The target is a DUF4440 domain-containing protein from Donghicola, possibly just one domain of it.

Target sequence: MSIEDDRWRDEIEFWLSPSSFCKLRVAKDAVMVLPQARGIVHGADVLSVLGDADRWDQVSFSDEISLEHGDCFVLAYEARAEAEGRVYRALCSSTYCRSGDRWQMIAHHRNALD

Starting antibody Fv, with heavy (HC) and light (LC) chains each numbered sequentially: VH: DVQLQESGPSLVKPSQTLSLTCSVTGDSVTMGIWSWIRKFPGNRLEYMGYVISSNIKHYNPSLKSRISITRDTSKNQYYLDLNSVTTEDTATYYCANLNRGYWGQGTLVTVSA VL: DIVLTQSPATLSVTPGNSVSLSCRASQSIEIQLHWYQQKSHESPRLLIKFAASRMSGIPSRFSGSGSGTDFTLSINSVETEDFGMYFCQQSYSTPLTFGGGTKLEIK

Here is the predicted structure of the unmutated complex.
Amino acid sequence: MSIEDDRWRDEIEFWLSPSSFCKLRVAKDAVMVLPQARGIVHGADVLSVLGDADRWDQVSFSDEISLEHGDCFVLAYEARAEAEGRVYRALCSSTYCRSGDRWQMIAHHRNALD
Amino acid sequence: DVQLQESGPSLVKPSQTLSLTCSVTGDSVTMGIWSWIRKFPGNRLEYMGYVISSNIKHYNPSLKSRISITRDTSKNQYYLDLNSVTTEDTATYYCANLNRGYWGQGTLVTVSA
Amino acid sequence: DIVLTQSPATLSVTPGNSVSLSCRASQSIEIQLHWYQQKSHESPRLLIKFAASRMSGIPSRFSGSGSGTDFTLSINSVETEDFGMYFCQQSYSTPLTFGGGTKLEIK
């Protein structure tokens, strides 16, 4: 099966799934860059940010680019997310790396548009 | 109140293309993950494929050479095309948004001469 | 493809009693296991996402547990409307796959 297809589905799930699931797919030493929230976060602070994050009902991606490099897969895209009359747009990237049989997110970046 | 409704022929001849439409109300097909699932006689469910955006689609490898999933955002619909059908493609076909748990009623398609 | 094996194939129960339905995956799928109910002449109804997260509107007598390869759907005090087919589905890897189902029927 395509590693790329699985990573794009993982990325959609990252936006739409409950935080308890997202915490399992994010590496414990992951780094996130969230300029319109807590800025640069890492380690345990990542899990806290995921616990506080707004839940989205729907998301769509555009301008998708992916790059496989060794045991890592990088996604870049524009996101449009919606929930209960809220609209959020951002330029995003995520990096997934394989550890054994598992892929985990090790980096995520959201730069809001607007 | 999101609703999905399948429509299309109930009878298709072998070697033809099976074409189905899913009409969606209460949500936009431009958002989320939109799937096709079929249920064979004997209660076996098979994932066929999904579309997320114009660029991101996945098809079950068992169907990859025969399947196409497309959408029309102006009509808020998405579509299944399954080429070169045989009697083994007889099933109830569902459209679904699996992440949110929304399913259509299903439509039985029989493939026979 | 990840194979999901459900057991038993048929489970007969008197209303009021409790049951457990099993789903076993051919490899670890972490918690990416979802449970559906399908009654005659109806579409599948999502009960539980991510092994244990009950969907809104699903009665509390339904619960899910498990991780890795072994998953259980429990129904405490089965009611007459609970009879029908139950399917597990994994979303860990494409293609998405479903279990063969367990038929819950009146004893």
């Amino acid at each position: 099966m395509s590693i790329e297809d699985d990573r794009w589905r993982d990325e959609i799930e990252f936006w739409l799934s409950p935080s308890s699931f997202c915490k399992l797919r994010v590496a414990k030493d992951a780094v996130m860059v969230l300029p319109q929230a807590r800025g640069i976060v890492h380690g345990a602070d990542v899990l806290s940010v995921l616990g506080d994050a707004d839940r989205w009902d729907q998301v769509s991606f555009s301008d998708e680019i992916s790059l496989e490099h060794g045991d890592c897969f990088v996604l870049a895209y524009e996101a449009r997310a919606e929930a209960e009359g809220r609209v959020y747009r951002a330029l995003c990237s995520s990096t997934y790396c394989r550890s054994g049989d598992r892929w985990q997110m090790i980096a995520h970046h959201r730069n809001a548009l607007d | 109140d999101v609703q999905l409704q399948e429509s299309g022929p109930s009878l298709v001849k072998p070697s033809q293309t099976l074409s189905l439409t899913c009409s969606v109300t209460g949500d936009s097909v431009t958002m989320g993950i939109w799937s096709w699932i079929r249920k064979f006689p004997g209660n076996r469910l098979e994932y066929m494929g999904y579309v997320i955006s114009s660029n991101i689609k996945h098809y079950n490898p068992s169907l990859k050479s025969r399947i196409s999933i497309t959408r029309d955002t102006s009509k808020n619909q998405y579509y299944l095309d399954l080429n070169s059908v045989t009697t083994e493609d007889t099933a109830t076909y569902y459209c679904a948004n699996l992440n949110r748990g929304y399913w259509g009623q299903g439509t039985l398609v029989t493939v026979s001469a | 493809d990840i194979v999901l094996t459900q057991s038993p194939a048929t489970l007969s129960v008197t209303p009021g009693n409790s049951v457990s339905l099993s789903c076993r995956a051919s490899q670890s799928i972490e918690i990416q296991l979802h449970w559906y109910q399908q009654k005659s002449h109806e579409s599948p109804r999502l009960l539980i996402k991510f092994a244990a997260s009950r969907m809104s509107g699903i009665p509390s007598r339904f619960s899910g547990s498990g991780s890795g390869t072994d998953f259980t759907l429990s129904i405490n005090s089965v009611e007459t409307e609970d009879f029908g087919m139950y399917f597990c589905q994994q979303s860990y890897s494409t293609p998405l796959t479903f279990g063969g189902g367990t038929k819950l029927e009146i004893k």

All structures and binding effects described here are computed, and none has been measured.

Problem: With the starting design as the template, what does HC S53→E in CDR-H2 do?

Solution: It is predicted to destabilize the complex severely. HC S53 hydrogen-bonds to target E64, whereas the variant cannot be placed reliably. Glutamate probably crowds the site and repels that acidic partner.

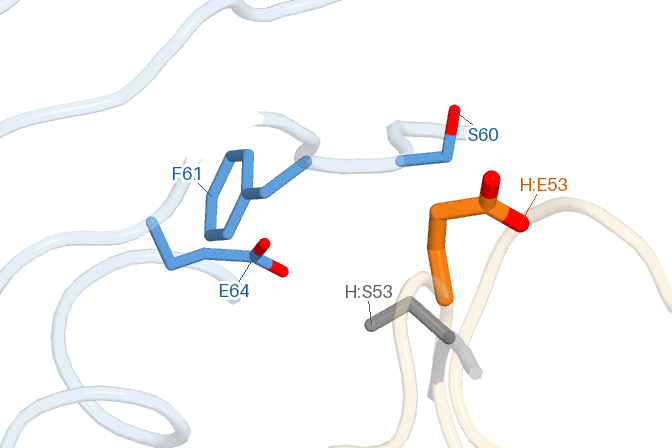
HC S53→E near target S60, F61 and E64, with the old side chain gray, the new one orange and target residues blue. These views use one predicted model apiece and draw its polar contacts as dashes; the discussion ignores those that don't recur across predictions.

Problem: How does HC N55→T, in the same loop, fare?

Solution: Predicted binding is improved, and this becomes the template. Threonine keeps the hydrogen bond to target E64, and its branched shape may steady the loop. Elsewhere, HC Y50 gains a hydrogen bond to target R9 and HC N99 meets target L16, though LC contacts with target F21 and S17 recede.

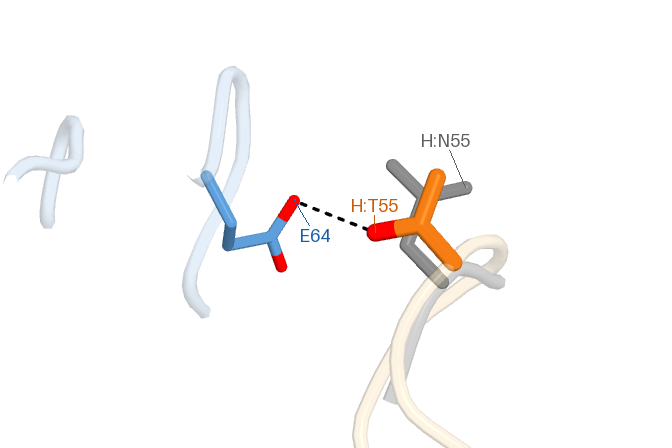
HC N55→T beside target E64.

Problem: What follows from HC S53→R?

Solution: Computed binding goes down sharply. Arginine could in principle pair with target E64, serine's partner, but no dependable pose emerges. With both charges faring badly, size is the likelier obstacle.

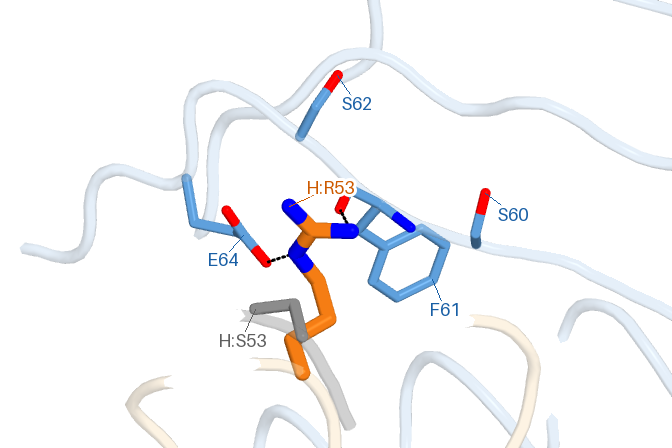
HC S53→R with target S60, F61, S62 and E64.

Problem: Does LC E30→R in CDR-L1 help or hurt?

Solution: It is expected to hurt badly. LC E30 forms salt bridges with target R25 and R102 and rests against target L24. The variant's placement is uncertain, but a positive charge facing those arginines would plausibly turn attraction into repulsion.

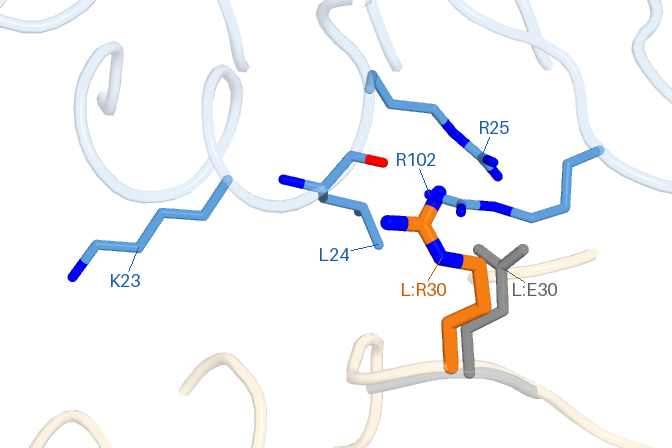
LC E30→R, overlaid on the earlier pose, with target K23, L24, R25 and R102.

Problem: What is the effect of HC G32→K in CDR-H1?

Solution: Predicted affinity is far lower, with no trustworthy pose. The backbone of HC G32 hydrogen-bonds to that of V59 in a target strand. Such a close approach may depend on glycine's flexibility and lack of a side chain.

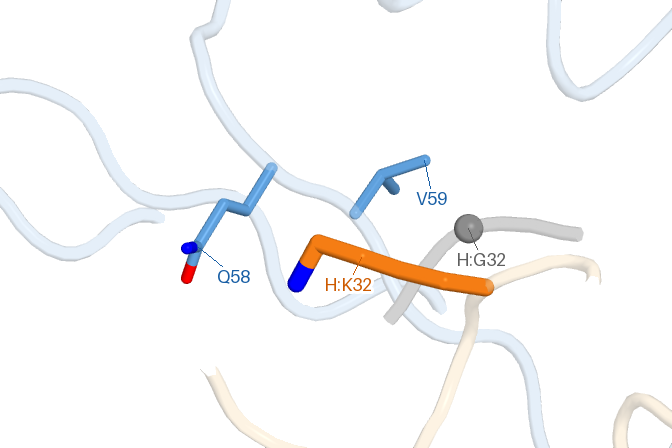
HC G32→K, overlaid on the earlier pose, with target Q58 and V59.

Problem: This round tests HC S53→W. What happens?

Solution: Predicted binding is greatly reduced, and the binding geometry is unresolved. Tryptophan replaces the small hydroxyl that bonds to target E64 with a bulky ring system. As it is neutral, the result further suggests limited room.

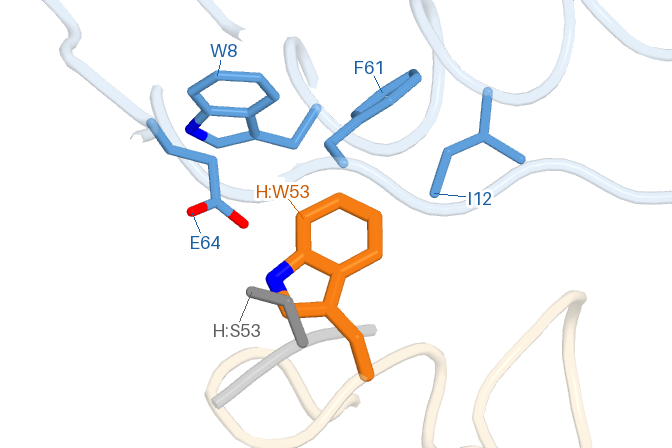
HC S53→W with target W8, I12, F61 and E64.

Problem: What does HC M31→W in CDR-H1 do?

Solution: Predicted binding is essentially unchanged, so the template keeps methionine. Both side chains lie against target Q58, V59, S60, R80 and E82. This strand surface seems to accommodate extra bulk without rewarding it.

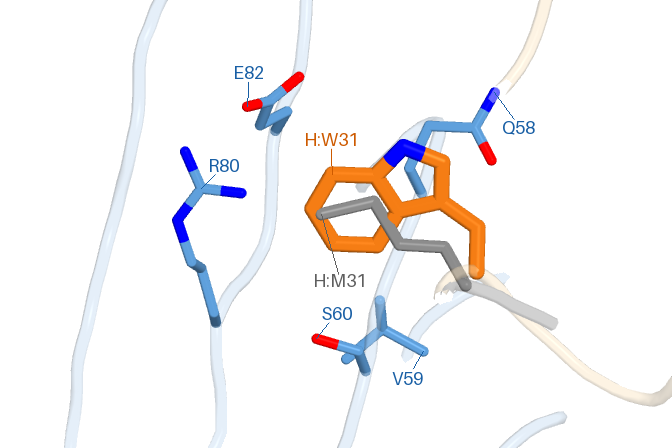
HC M31→W with target Q58, V59, S60, R80 and E82.

Problem: How do HC S53→T and LC S91→T, in CDR-L3, fare together?

Solution: The pair is predicted to stabilize the complex, and both enter the template. HC T53 retains the hydrogen bond to target E64 and adds packing against it, while LC T91 preserves a backbone hydrogen bond to target R9. Threonine may fill space without sacrificing the hydroxyl, but neither replacement can be credited alone.

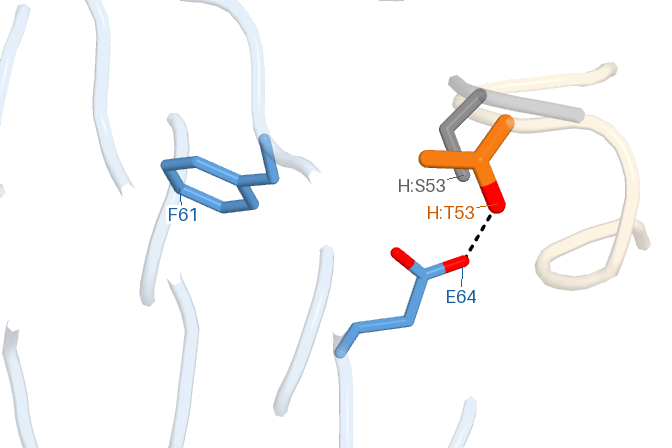
HC S53→T with target F61 and E64.

Problem: What comes of LC S93→K in CDR-L3?

Solution: Computed binding goes up, and lysine is carried forward. Like serine, it only grazes target D6 and R9, but neighboring LC T94 regains backbone and side-chain hydrogen bonds to target D6. The benefit may be indirect, through loop positioning or general attraction to that aspartate.

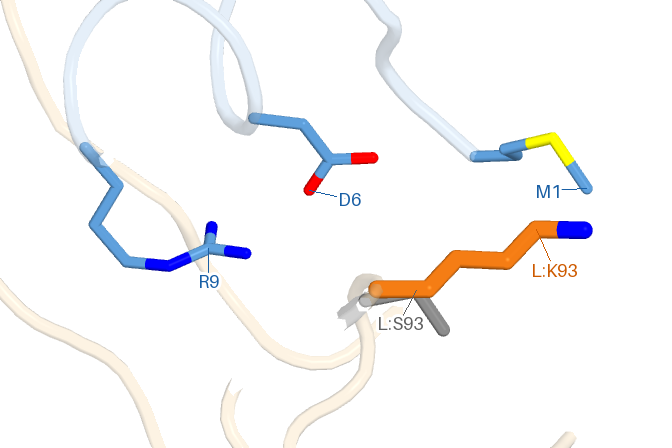
LC S93→K with target M1, D6 and R9.

Problem: How does HC I56→F in CDR-H2 compare with the template?

Solution: Predicted affinity is lower. The ring keeps isoleucine's contacts with target W8 and E64 and also reaches target E4. However, the hydrogen bond from HC T55 to target E64 gives way to bonds from HC S54, and LC packing on target F21 and P18 thins. The larger residue may shift the whole fit.

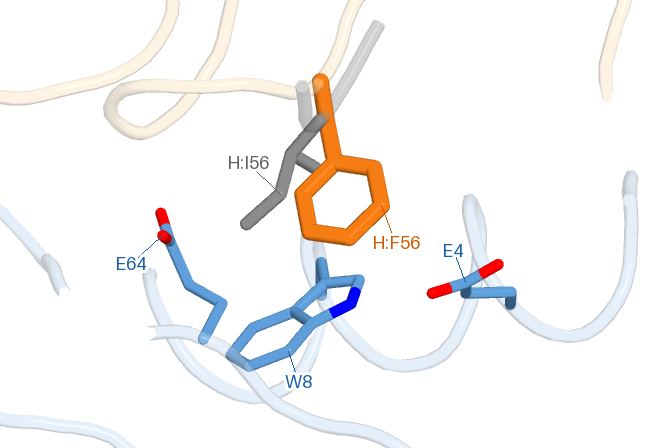
HC I56→F with target E4, W8 and E64.

Problem: What does LC L96→R in CDR-L3 do?

Solution: It is predicted to destabilize the complex strongly. Leucine lies against target R9, while the arginine variant finds no convincing pose. Lost nonpolar packing and neighboring positive charges could both contribute.

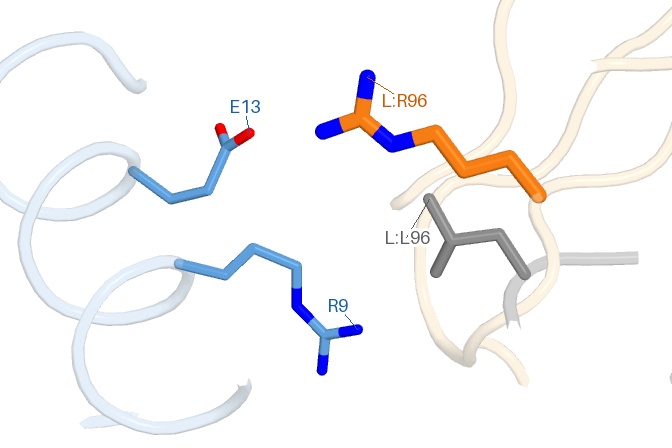
LC L96→R with target R9 and E13.

Problem: What follows from HC H58→S in CDR-H2?

Solution: This replacement is expected to help and joins the template. Histidine merely rests against target D5, whereas serine also hydrogen-bonds to it. LC T94 gains contact with target S2 and a hydrogen bond to target R9, suggesting that the smaller residue lets the helix settle closer.

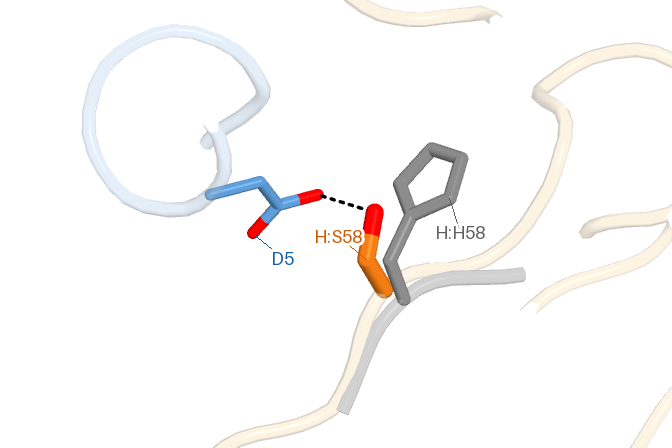
HC H58→S beside target D5.

Problem: The next round tests LC L96→E. How does it fare?

Solution: Computed binding goes down steeply. Glutamate trades leucine's packing for a salt bridge with target R9, but HC Y50 loses its hydrogen bonds to target R9 and D5, and HC I52 leaves target W8. A few new contacts elsewhere do not compensate. Since either charge fares badly, this position probably needs a nonpolar side chain.

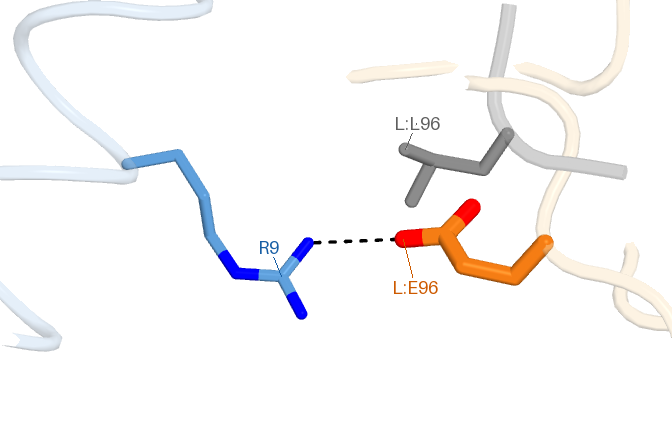
LC L96→E beside target R9.

Problem: What is the effect of HC Y50→K in CDR-H2?

Solution: Predicted binding is drastically reduced, and the variant cannot be positioned with confidence. Tyrosine packs against target R9 and hydrogen-bonds to both it and the backbone of target D5. Lysine lacks the ring and hydroxyl, and would probably repel the arginine.

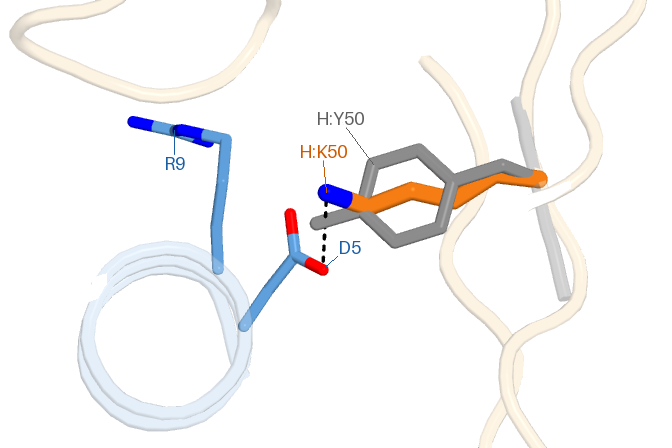
HC Y50→K with target D5 and R9.

Problem: What do HC I52→L and HC Y59→V, both in CDR-H2, do together?

Solution: They are expected to hurt. Leucine keeps contact with target W8 and I12 and adds target F61, while HC position 59 goes from brushing target D5 to brushing target M1. HC Y50 bonds differently to target D5 and loses its hold on target R9. That may explain the decline, though which replacement causes it is unclear.

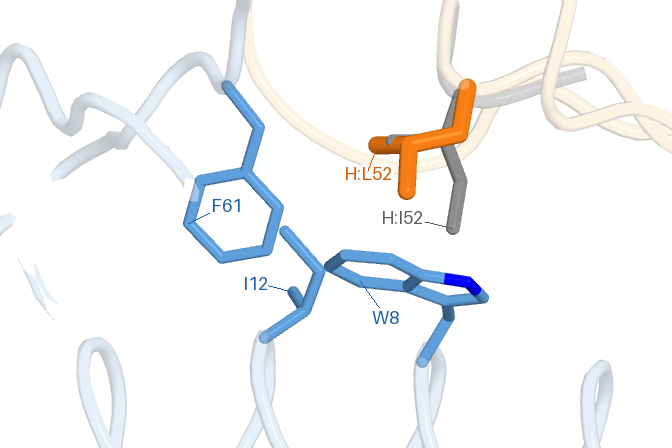
HC I52→L with target W8, I12 and F61.

Problem: How does the combination of HC T55→N and LC T91→S fare?

Solution: Predicted affinity is lower with these starting residues restored. HC N55 only skims target E64, losing threonine's hydrogen bond, while LC S91 keeps the backbone bond to target R9. The earlier solo test favoring HC T55 makes that position the likelier cause, but an LC contribution remains possible.

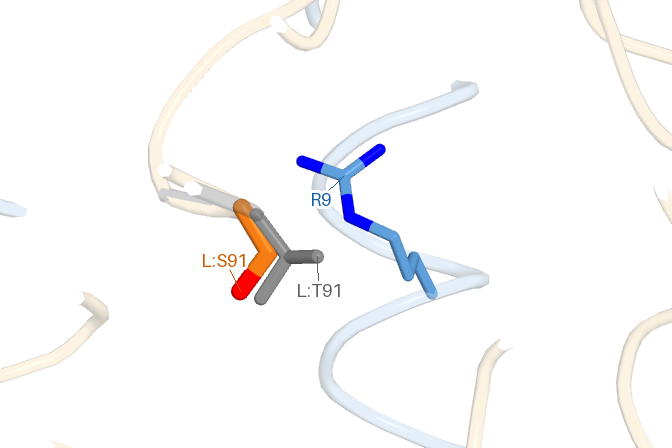
LC T91→S beside target R9.

Problem: What happens with LC F50→T in CDR-L2?

Solution: Computed binding goes down. Phenylalanine covers target E13, S17, P18 and F21, whereas threonine makes no lasting contact, presumably because it is too short. CDR-L1 also gives up packing on target S20 and F21 while gaining some on target L24.

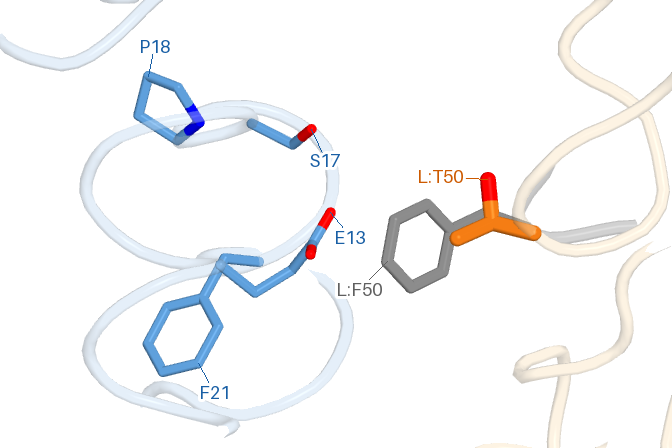
LC F50→T with target E13, S17, P18 and F21.

The best design overall is the template carrying HC S53→T, N55→T and H58→S with LC S91→T and S93→K. Its predicted binding is greatly improved over the start, and its interface is modelled with confidence.

Final sequence: VH: DVQLQESGPSLVKPSQTLSLTCSVTGDSVTMGIWSWIRKFPGNRLEYMGYVITSTIKSYNPSLKSRISITRDTSKNQYYLDLNSVTTEDTATYYCANLNRGYWGQGTLVTVSA VL: DIVLTQSPATLSVTPGNSVSLSCRASQSIEIQLHWYQQKSHESPRLLIKFAASRMSGIPSRFSGSGSGTDFTLSINSVETEDFGMYFCQQTYKTPLTFGGGTKLEIK

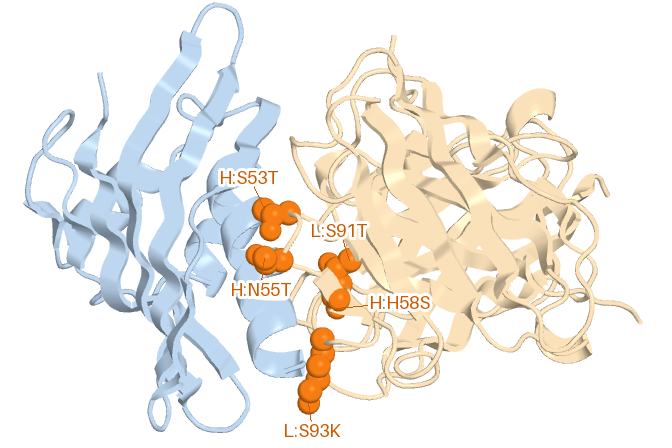
The whole final complex, with the target pale blue, the binder pale orange and side chains that differ from the start as orange spheres.

The predictions favor a binder that surrounds target R9 with uncharged side chains: aromatic HC Y50, nonpolar LC L96, and hydrogen bonds from LC T94 and the backbone of LC T91. Small hydroxyl residues suit the target's acids, with HC T53 and T55 at E64, HC S58 at D5 and LC T94 at D6. Isoleucines at HC 52 and 56 cover target W8, and aromatic LC F50 covers target P18 and F21. Along the target strand, HC G32 pairs with V59, and HC 31 accepts methionine or tryptophan.

Charge is favored at LC E30, facing target R25 and R102, and at LC K93, near target D6. The predictions argue against long or bulky residues at HC 32 and 53, phenylalanine at HC 56, a small residue at LC 50, positive charge at LC 30 or HC 50, and either charge at LC 96, even one that forms a salt bridge.